Researcher: The target is a GIY-YIG endonuclease from Sordariomycetidae, possibly just one domain of it: MYVIDGDGSIVKTIHKSKGAVAKLLNVQDRIITNHIDKWIKGGINGHYIFSYELDTIELEKFLEISRLRKFNNNRVWAYNASTLELISDSFSSMQKAADYFKVDYRSILNHLDTDLATLKGGKSVLLFSNELSKPEKYLLLNNIKKAVNETVSVWVYKSVNNKFILLNYNKPTFSSKLEATKELKMSAKTISRYLDTHKEYKGLYFYSVALEIN

The starting minibinder is: MSLDSFLSLILSTRDPRRKLFLFILFFDAIMREFASFRRARARARERGGGEEERRELDFRRYRLRMFLQRFRFDFREFAEENPEAAAKLIS

Computed backbone of the complex, before any changes:
Amino acid sequence: MYVIDGDGSIVKTIHKSKGAVAKLLNVQDRIITNHIDKWIKGGINGHYIFSYELDTIELEKFLEISRLRKFNNNRVWAYNASTLELISDSFSSMQKAADYFKVDYRSILNHLDTDLATLKGGKSVLLFSNELSKPEKYLLLNNIKKAVNETVSVWVYKSVNNKFILLNYNKPTFSSKLEATKELKMSAKTISRYLDTHKEYKGLYFYSVALEIN
Amino acid sequence: MSLDSFLSLILSTRDPRRKLFLFILFFDAIMREFASFRRARARARERGGGEEERRELDFRRYRLRMFLQRFRFDFREFAEENPEAAAKLIS
Repeated sequence: MYVIDGDGSIVKTIHKSKGAVAKLLNVQDRIITNHIDKWIKGGINGHYIFSYELDTIELEKFLEISRLRKFNNNRVWAYNASTLELISDSFSSMQKAADYFKVDYRSILNHLDTDLATLKGGKSVLLFSNELSKPEKYLLLNNIKKAVNETVSVWVYKSVNNKFILLNYNKPTFSSKLEATKELKMSAKTISRYLDTHKEYKGLYFYSVALEIN
Repeated sequence: MSLDSFLSLILSTRDPRRKLFLFILFFDAIMREFASFRRARARARERGGGEEERRELDFRRYRLRMFLQRFRFDFREFAEENPEAAAKLIS
């Protein structure tokens, strides 16, 4: 656990348990549970608790650093929303990104670290406060391809001894929702209701992508 | 399933292959929530929604941004700790 002092000097301490943090802050464990991973105003006597290390952007937002002194110091990575190619070198600030795209600063701020930005002027970009890793790019591209495809394959799994087993080994169980409705004797509405939800229907789980389980 | 429930399930999962699978589903759930948010924002703009509706939409976007940041933090840590699983995703 990470404990962050919110007085403008960042003192991070690492603790192995809620009990250790509770003792440090002289509060009951339930107070730690209620505050973990939350930006509750005032925190616990000016302290904030996270189960993970905050990135630079989150920390700057908390400390008001971006409002006055560091507001234009947040580096921005902009990617083409369709190809995930970096549009330029990273921008050294949100204002420089705004200047490049010829939009108001607020447009960059409102879209930073979200899924899609259609900026004024029709450009579709993704804006992040740090560079995308290769695994993240693959996830984003896969999601973009899924949104473009009208026909979606259906993978059907069952859970046996807490392991997912594909009913049609190494292939989609069904090539479309329509095929799945025919073979399973289920309505298309029911399949759509459970698809990608991690909800069980009659012992089965339904997904639009193959799971990496072996 | 709510995004909070998804995160709890991921954090309680120890098997790297099952955990990678849950990360993929969590990411997809976040993206679907962003798409839903965009549709709600479009409808609110067409109706000329009031200040309260705009604040609710702003809060919803902020909350989704926080989930995406948490996903990216946890997933990067997972990929560093489990390079074989991350390599399978890329290959």

Modeller: All structures and outcomes here are model predictions, untested by experiment.

Researcher: With the starting design as the template, what do the binder substitutions Arg65Leu and Arg70Met do?

Modeller: The mutant is far inferior by the score, with no reliable binding mode. In the template, Arg65 on helix 3 hydrogen-bonds to the backbone of target Leu109, Asn110 and Leu112 and rests against Asp113. Leucine's side chain cannot donate hydrogen bonds. Arg70 has no steady partner, so losing Arg65 is the likelier cause.

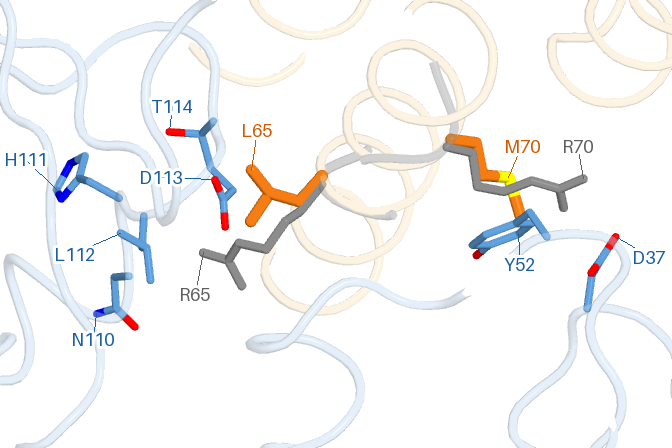
Arg65Leu and Arg70Met overlaid on the template pose near target Asn110, Leu112 and Asp113, with old side chains gray, new ones orange and target residues blue. These views use one predicted model apiece and draw its polar contacts as dashes; some don't hold up in repeat predictions, and the text doesn't count them.

Researcher: What about Phe21Val with Phe27Gln, in helix 2?

Modeller: The calculation strongly disfavors them and cannot settle on a pose. Phe21 lies against target Leu211, and Phe27 against Leu139 and Leu140. Valine is shorter and glutamine polar, so either could weaken the nonpolar packing.

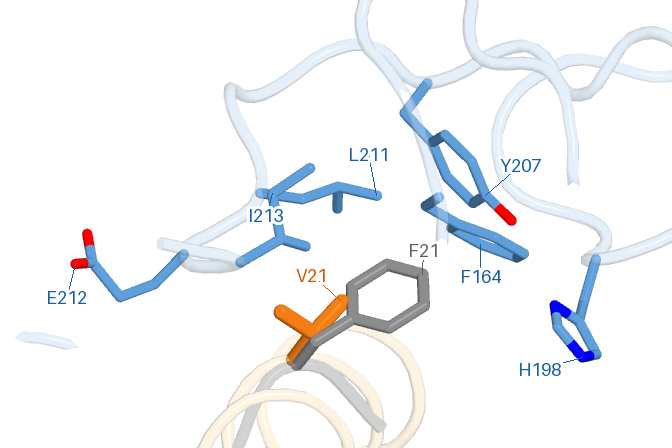
Phe21Val overlaid on the template pose near target Tyr207 and Leu211.

Researcher: And Met1Glu with Phe34Leu?

Modeller: This mutant is less likely to bind, by the model, and its placement is uncertain. Met1, in the opening loop, touches target His198, while Phe34 on helix 2 covers Thr114 and Asp115. Either the added charge or the loss of a broad ring might be responsible.

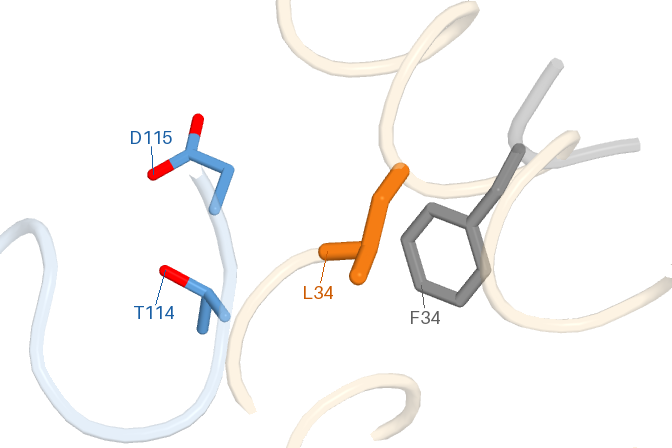
Phe34Leu beside target Thr114 and Asp115.

Researcher: Suppose Phe34Leu is paired with Asp74Asn.

Modeller: The modelled interface deteriorates sharply, leaving no dependable pose. Asp74 on helix 3 has no regular target contact. Since both Phe34Leu mutants suffer, I suspect the ring matters, although the substitution never appears alone.

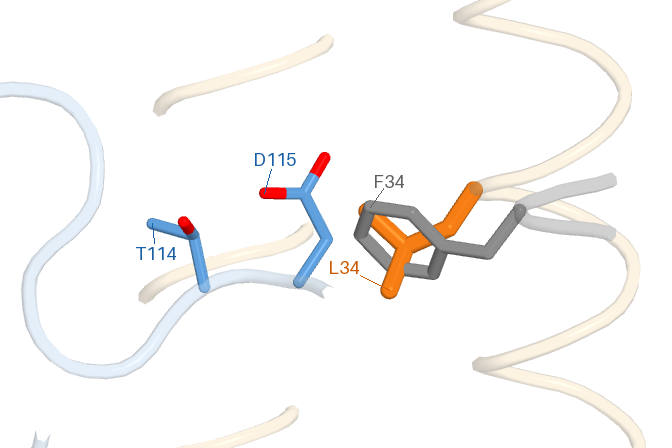
Phe34Leu with target Thr114 and Asp115.

Researcher: How do Arg17Lys and Ile90Phe fare?

Modeller: They are far inferior by the score, and the docking is unresolved. Arg17 on helix 2 only grazes target Glu212. Ile90 on helix 4 nestles against target Lys134, Pro135 and Tyr138, with a backbone hydrogen bond to the tyrosine. A rigid ring may fit poorly there.

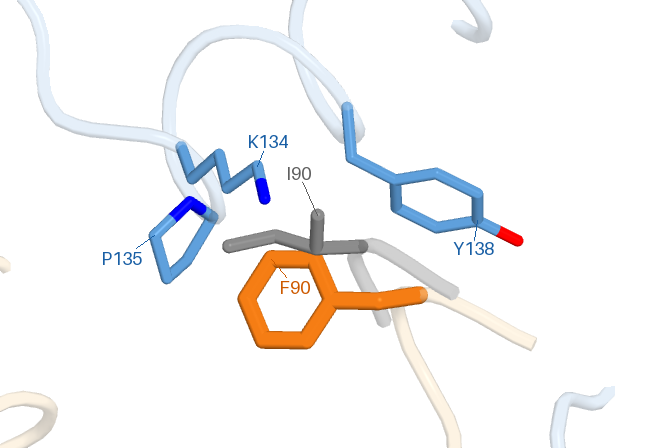
Ile90Phe beside target Lys134, Pro135 and Tyr138.

Researcher: What about Leu68Ala with Ile90Val?

Modeller: Binding becomes much less likely, by the model, and no clear pose emerges. Leu68 on helix 3 sits against target Thr114. Both substitutions shorten side chains at the interface, which could leave gaps there and beside target Tyr138.

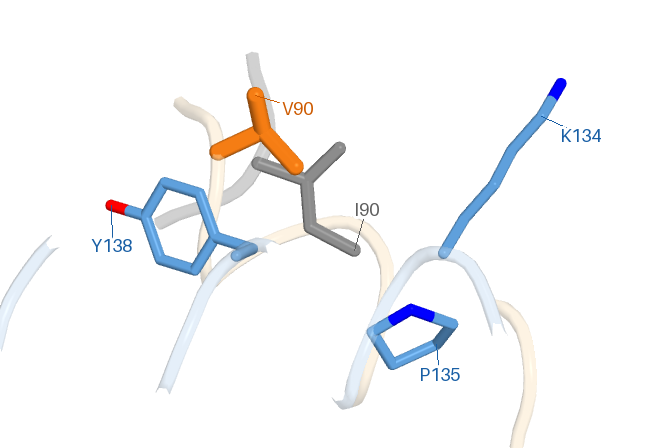
Ile90Val beside target Lys134, Pro135 and Tyr138.

Researcher: And Leu20Glu with Arg61Asn?

Modeller: The pair is heavily disfavored by the calculation, with no trustworthy arrangement. Arg61 on helix 3 reaches target Asn110, which a shorter asparagine may miss. Leu20 has no steady target contact, but a charge there could disturb the binder's own fold.

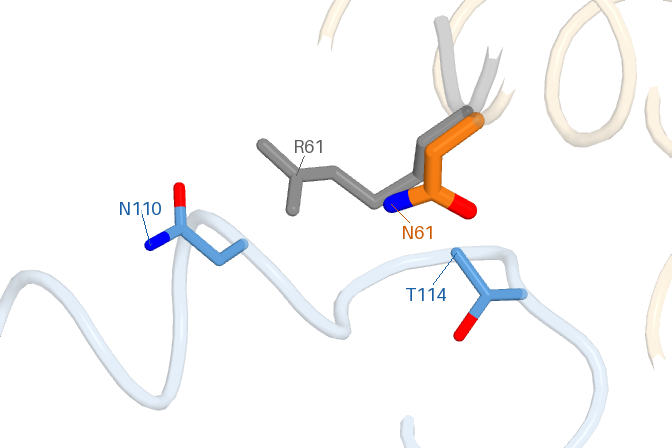
Arg61Asn overlaid on the template pose near target Asn110 and Thr114.

Researcher: What happens with Phe27Tyr and Met31Gln?

Modeller: The modelled interface deteriorates, and the pose becomes doubtful. On helix 2, Phe27 meets target Leu139 and Leu140, and Met31 lies against Asp115 and Asn143. Both replacements add polar groups, which may be costly to bury. Like Phe27Gln, this hints that the target's leucines prefer a nonpolar partner.

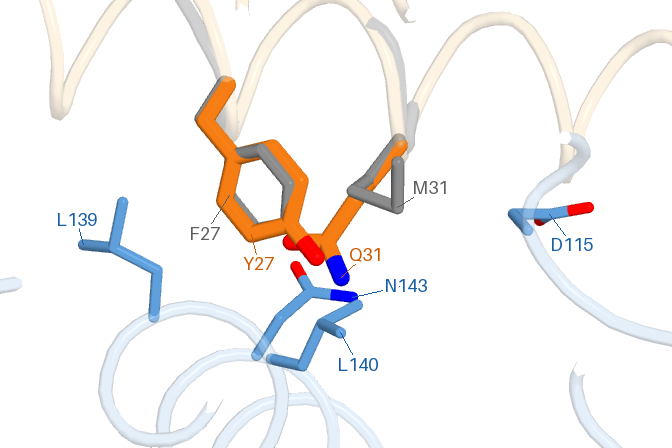
Phe27Tyr and Met31Gln overlaid on the template pose near target Asp115, Leu139, Leu140 and Asn143.

Researcher: How about Arg17Ile with Arg72Lys?

Modeller: By the score this mutant is far inferior, and it cannot be placed with confidence. Arg17 is peripheral, but Arg72 on helix 3 forms salt bridges with target Asp113 and Glu136, leans on Phe128, and hydrogen-bonds to Asn130 and the Glu131 backbone. Lysine keeps the charge, yet probably cannot serve all the partners of arginine's broad guanidinium group.

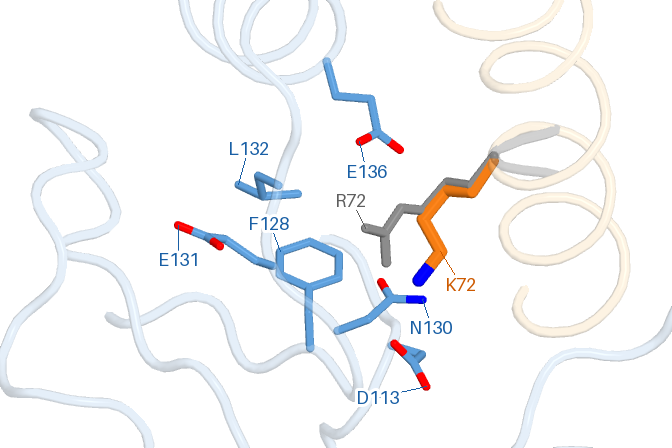
Arg72Lys overlaid on the template pose near target Asp113, Phe128, Asn130, Glu131 and Glu136.

Researcher: What do Leu68Trp and Ala79Thr do?

Modeller: The calculation favors them, and this mutant becomes the template. Where leucine met only target Thr114, Trp68 spreads across Asp113, Thr114, Phe128 and Leu140. Thr79, also on helix 3, reaches target Pro135, which alanine did not steadily touch. The binder shifts, and its Phe21, Leu25 and Arg32 release target Leu211, Tyr207 and Asp196, respectively. The added packing presumably outweighs those losses, though either substitution could contribute.

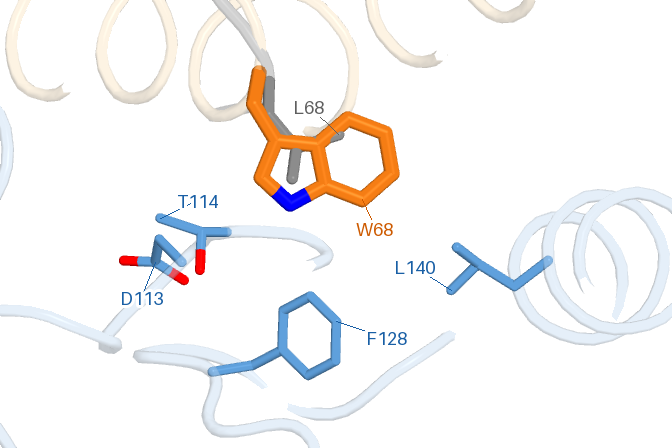
Leu68Trp near target Asp113, Thr114, Phe128 and Leu140, with the old binder overlaid on the new pose.

Researcher: On that template, what about Tyr62Val with Arg72Lys?

Modeller: The modelled interface deteriorates greatly. Lys72 retains target Asp113, Phe128 and Asn130, but loses the Glu136 salt bridge and the backbone hydrogen bonds to Asn130 and Glu131. Val62 on helix 3 touches target Glu64, where tyrosine had no steady partner, and the shifted pose separates binder Ile90 from target Tyr138. Both Arg72Lys mutants suggest that charge alone is insufficient.

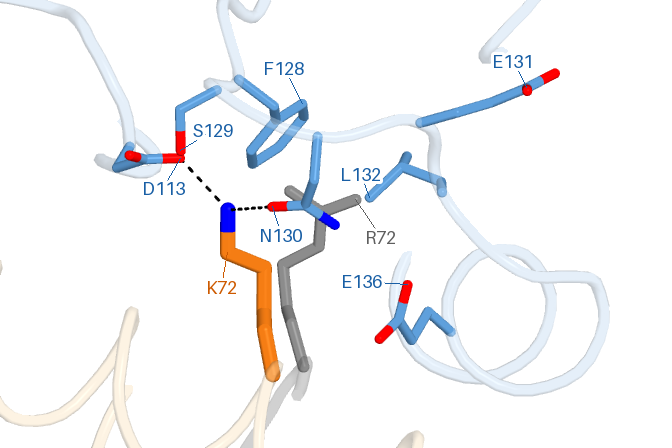
Arg72Lys among target Asp113, Phe128, Asn130, Glu131 and Glu136.

Researcher: And Trp68Asn with Ile90Met?

Modeller: The mutant is about level by the score, so the template stays. Asn68 trades tryptophan's packing for a hydrogen bond to the backbone of target Asp113. Met90 keeps isoleucine's partners, target Lys134, Pro135 and Tyr138. The pose moves, and binder Met31 leaves target Asp115. Tryptophan therefore seems replaceable, with the hydrogen bond or the methionine perhaps compensating.

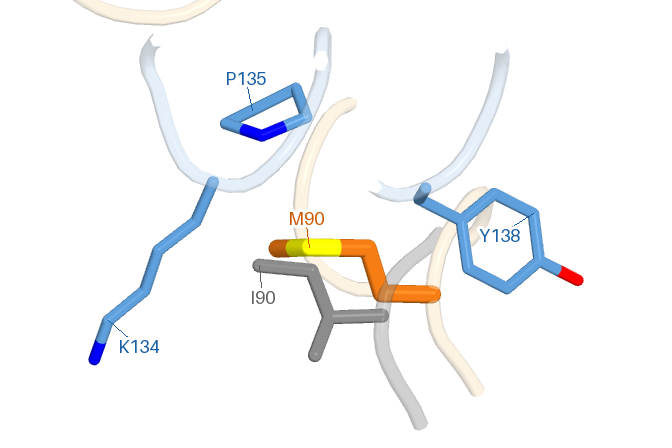
Ile90Met beside target Lys134, Pro135 and Tyr138.

Researcher: What about Arg55Ala and Arg61Asp, in helix 3?

Modeller: They make binding less likely, by the model. Position 55 has no steady target contact either way. Asp61 abandons arginine's hydrogen bond and packing with target Asn110 for a salt bridge to Lys41. In the altered pose, binder Arg65 approaches that same positive lysine and stops packing on target Asp113, while binder Ile90 loses target Tyr138. The new salt bridge apparently fails to repay these costs.

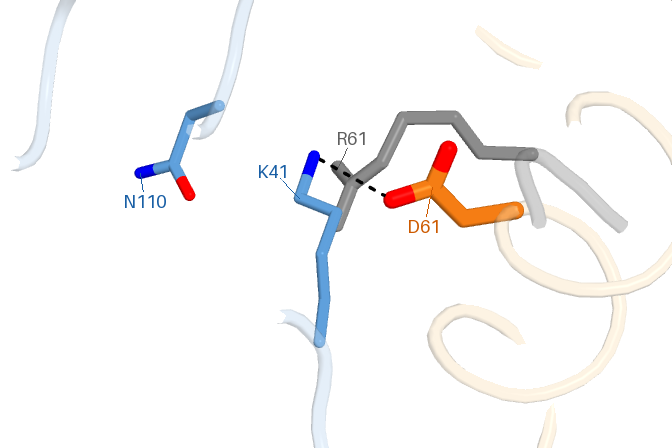
Arg61Asp with target Lys41 and Asn110.

Researcher: How do Met31Leu and Phe75Lys fare?

Modeller: They are strongly disfavored by the calculation, and no convincing pose remains. Phe75 on helix 3 covers target Pro135, Glu136 and Leu139, so lysine would put a charge on a largely nonpolar patch. Branched Leu31 may also fit target Asp115 and Asn143 less well than flexible methionine.

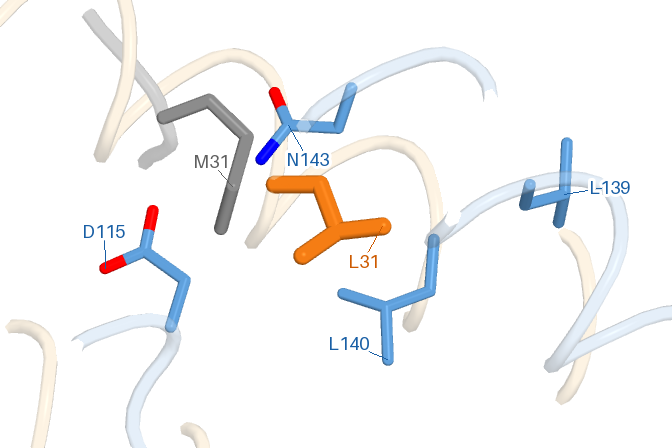
Met31Leu near target Asp115, Leu139, Leu140 and Asn143.

Researcher: And Phe59Leu with Ile90Met?

Modeller: This mutant is superior by the score and becomes the template. Position 59 on helix 3 has no steady target contact before or after, and Met90 keeps target Lys134, Pro135 and Tyr138. The pose shifts, bringing binder Gln69, Arg72 and Phe73 against target Asn72, Phe71 and Arg67, respectively, while Arg72 loses its salt bridge to target Asp113. The substituted residues' own contacts do not explain the gain, and neither can be singled out.

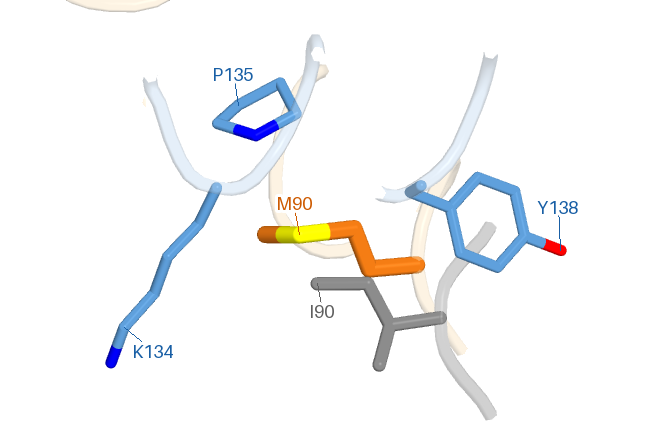
Ile90Met with target Lys134, Pro135 and Tyr138.

Researcher: What do Gln69Arg and Phe73Lys do in helix 3?

Modeller: The calculation has no real preference, so the template is kept. Gln69 touches target Asn72 and hydrogen-bonds to Asp113, whereas Arg69 forms salt bridges with Glu64 and Asp113. Lys73 gives up phenylalanine's packing on target Arg67, Leu68 and Phe71. Elsewhere, binder Leu59 and Tyr62 gain contact with target Lys61, and Tyr62 with Glu64. Binder Arg70 loses its salt bridge to that glutamate, and binder Arg72 and Arg76 leave target Phe71. Gains and losses seem to cancel.

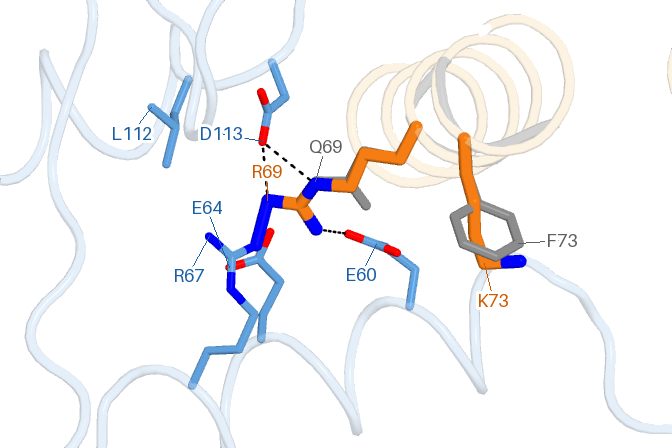
Gln69Arg and Phe73Lys near target Glu64, Arg67 and Asp113, with the old binder overlaid on the new pose.

Researcher: Which design is best overall?

Modeller: The one carrying Phe59Leu, Leu68Trp, Ala79Thr and Ile90Met. It is far superior to the start by the score, with a confidently predicted interface: MSLDSFLSLILSTRDPRRKLFLFILFFDAIMREFASFRRARARARERGGGEEERRELDLRRYRLRMFWQRFRFDFREFTEENPEAAAKLMS

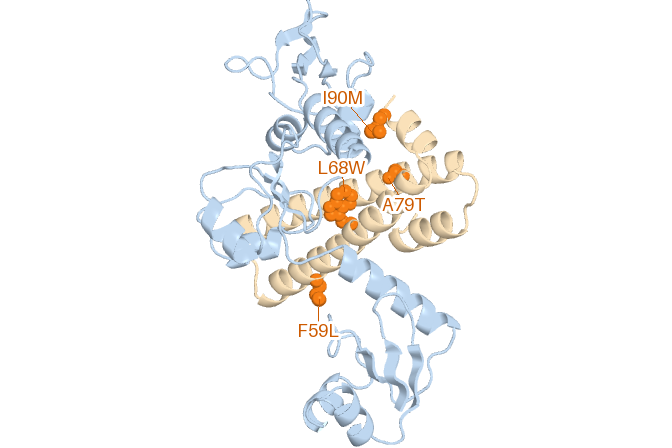
The final complex, with the target pale blue, the binder pale orange and side chains differing from the start as orange spheres.

Researcher: What does this target want from a binder?

Modeller: Every substitution comes paired, so individual preferences are inferences. The predictions favor arginines at binder positions 61, 65 and 72, reaching target Asn110, the backbone around it, and Glu136 with the Asn130 and Glu131 backbone. Binder Arg38 and Arg76 add salt bridges to target Asp115 and Glu136.

They also favor nonpolar cover, with binder Phe27, Phe71, Phe75 and Leu89 around target Leu139, Met31 against target Asn143, and Phe34 over target Thr114 and Asp115. Position 68 accepts tryptophan, or asparagine when Met90 is present. Thr79 suits target Pro135, and position 90 accommodates methionine or isoleucine beside target Tyr138.

The predictions argue against shortening the arginines at 61, 65 and 72, even to lysine at 72. They also discourage polar groups at 27 and 75, leucine at 34, and phenylalanine or valine at 90. A new salt bridge is not expected to help when it costs established packing or hydrogen bonds.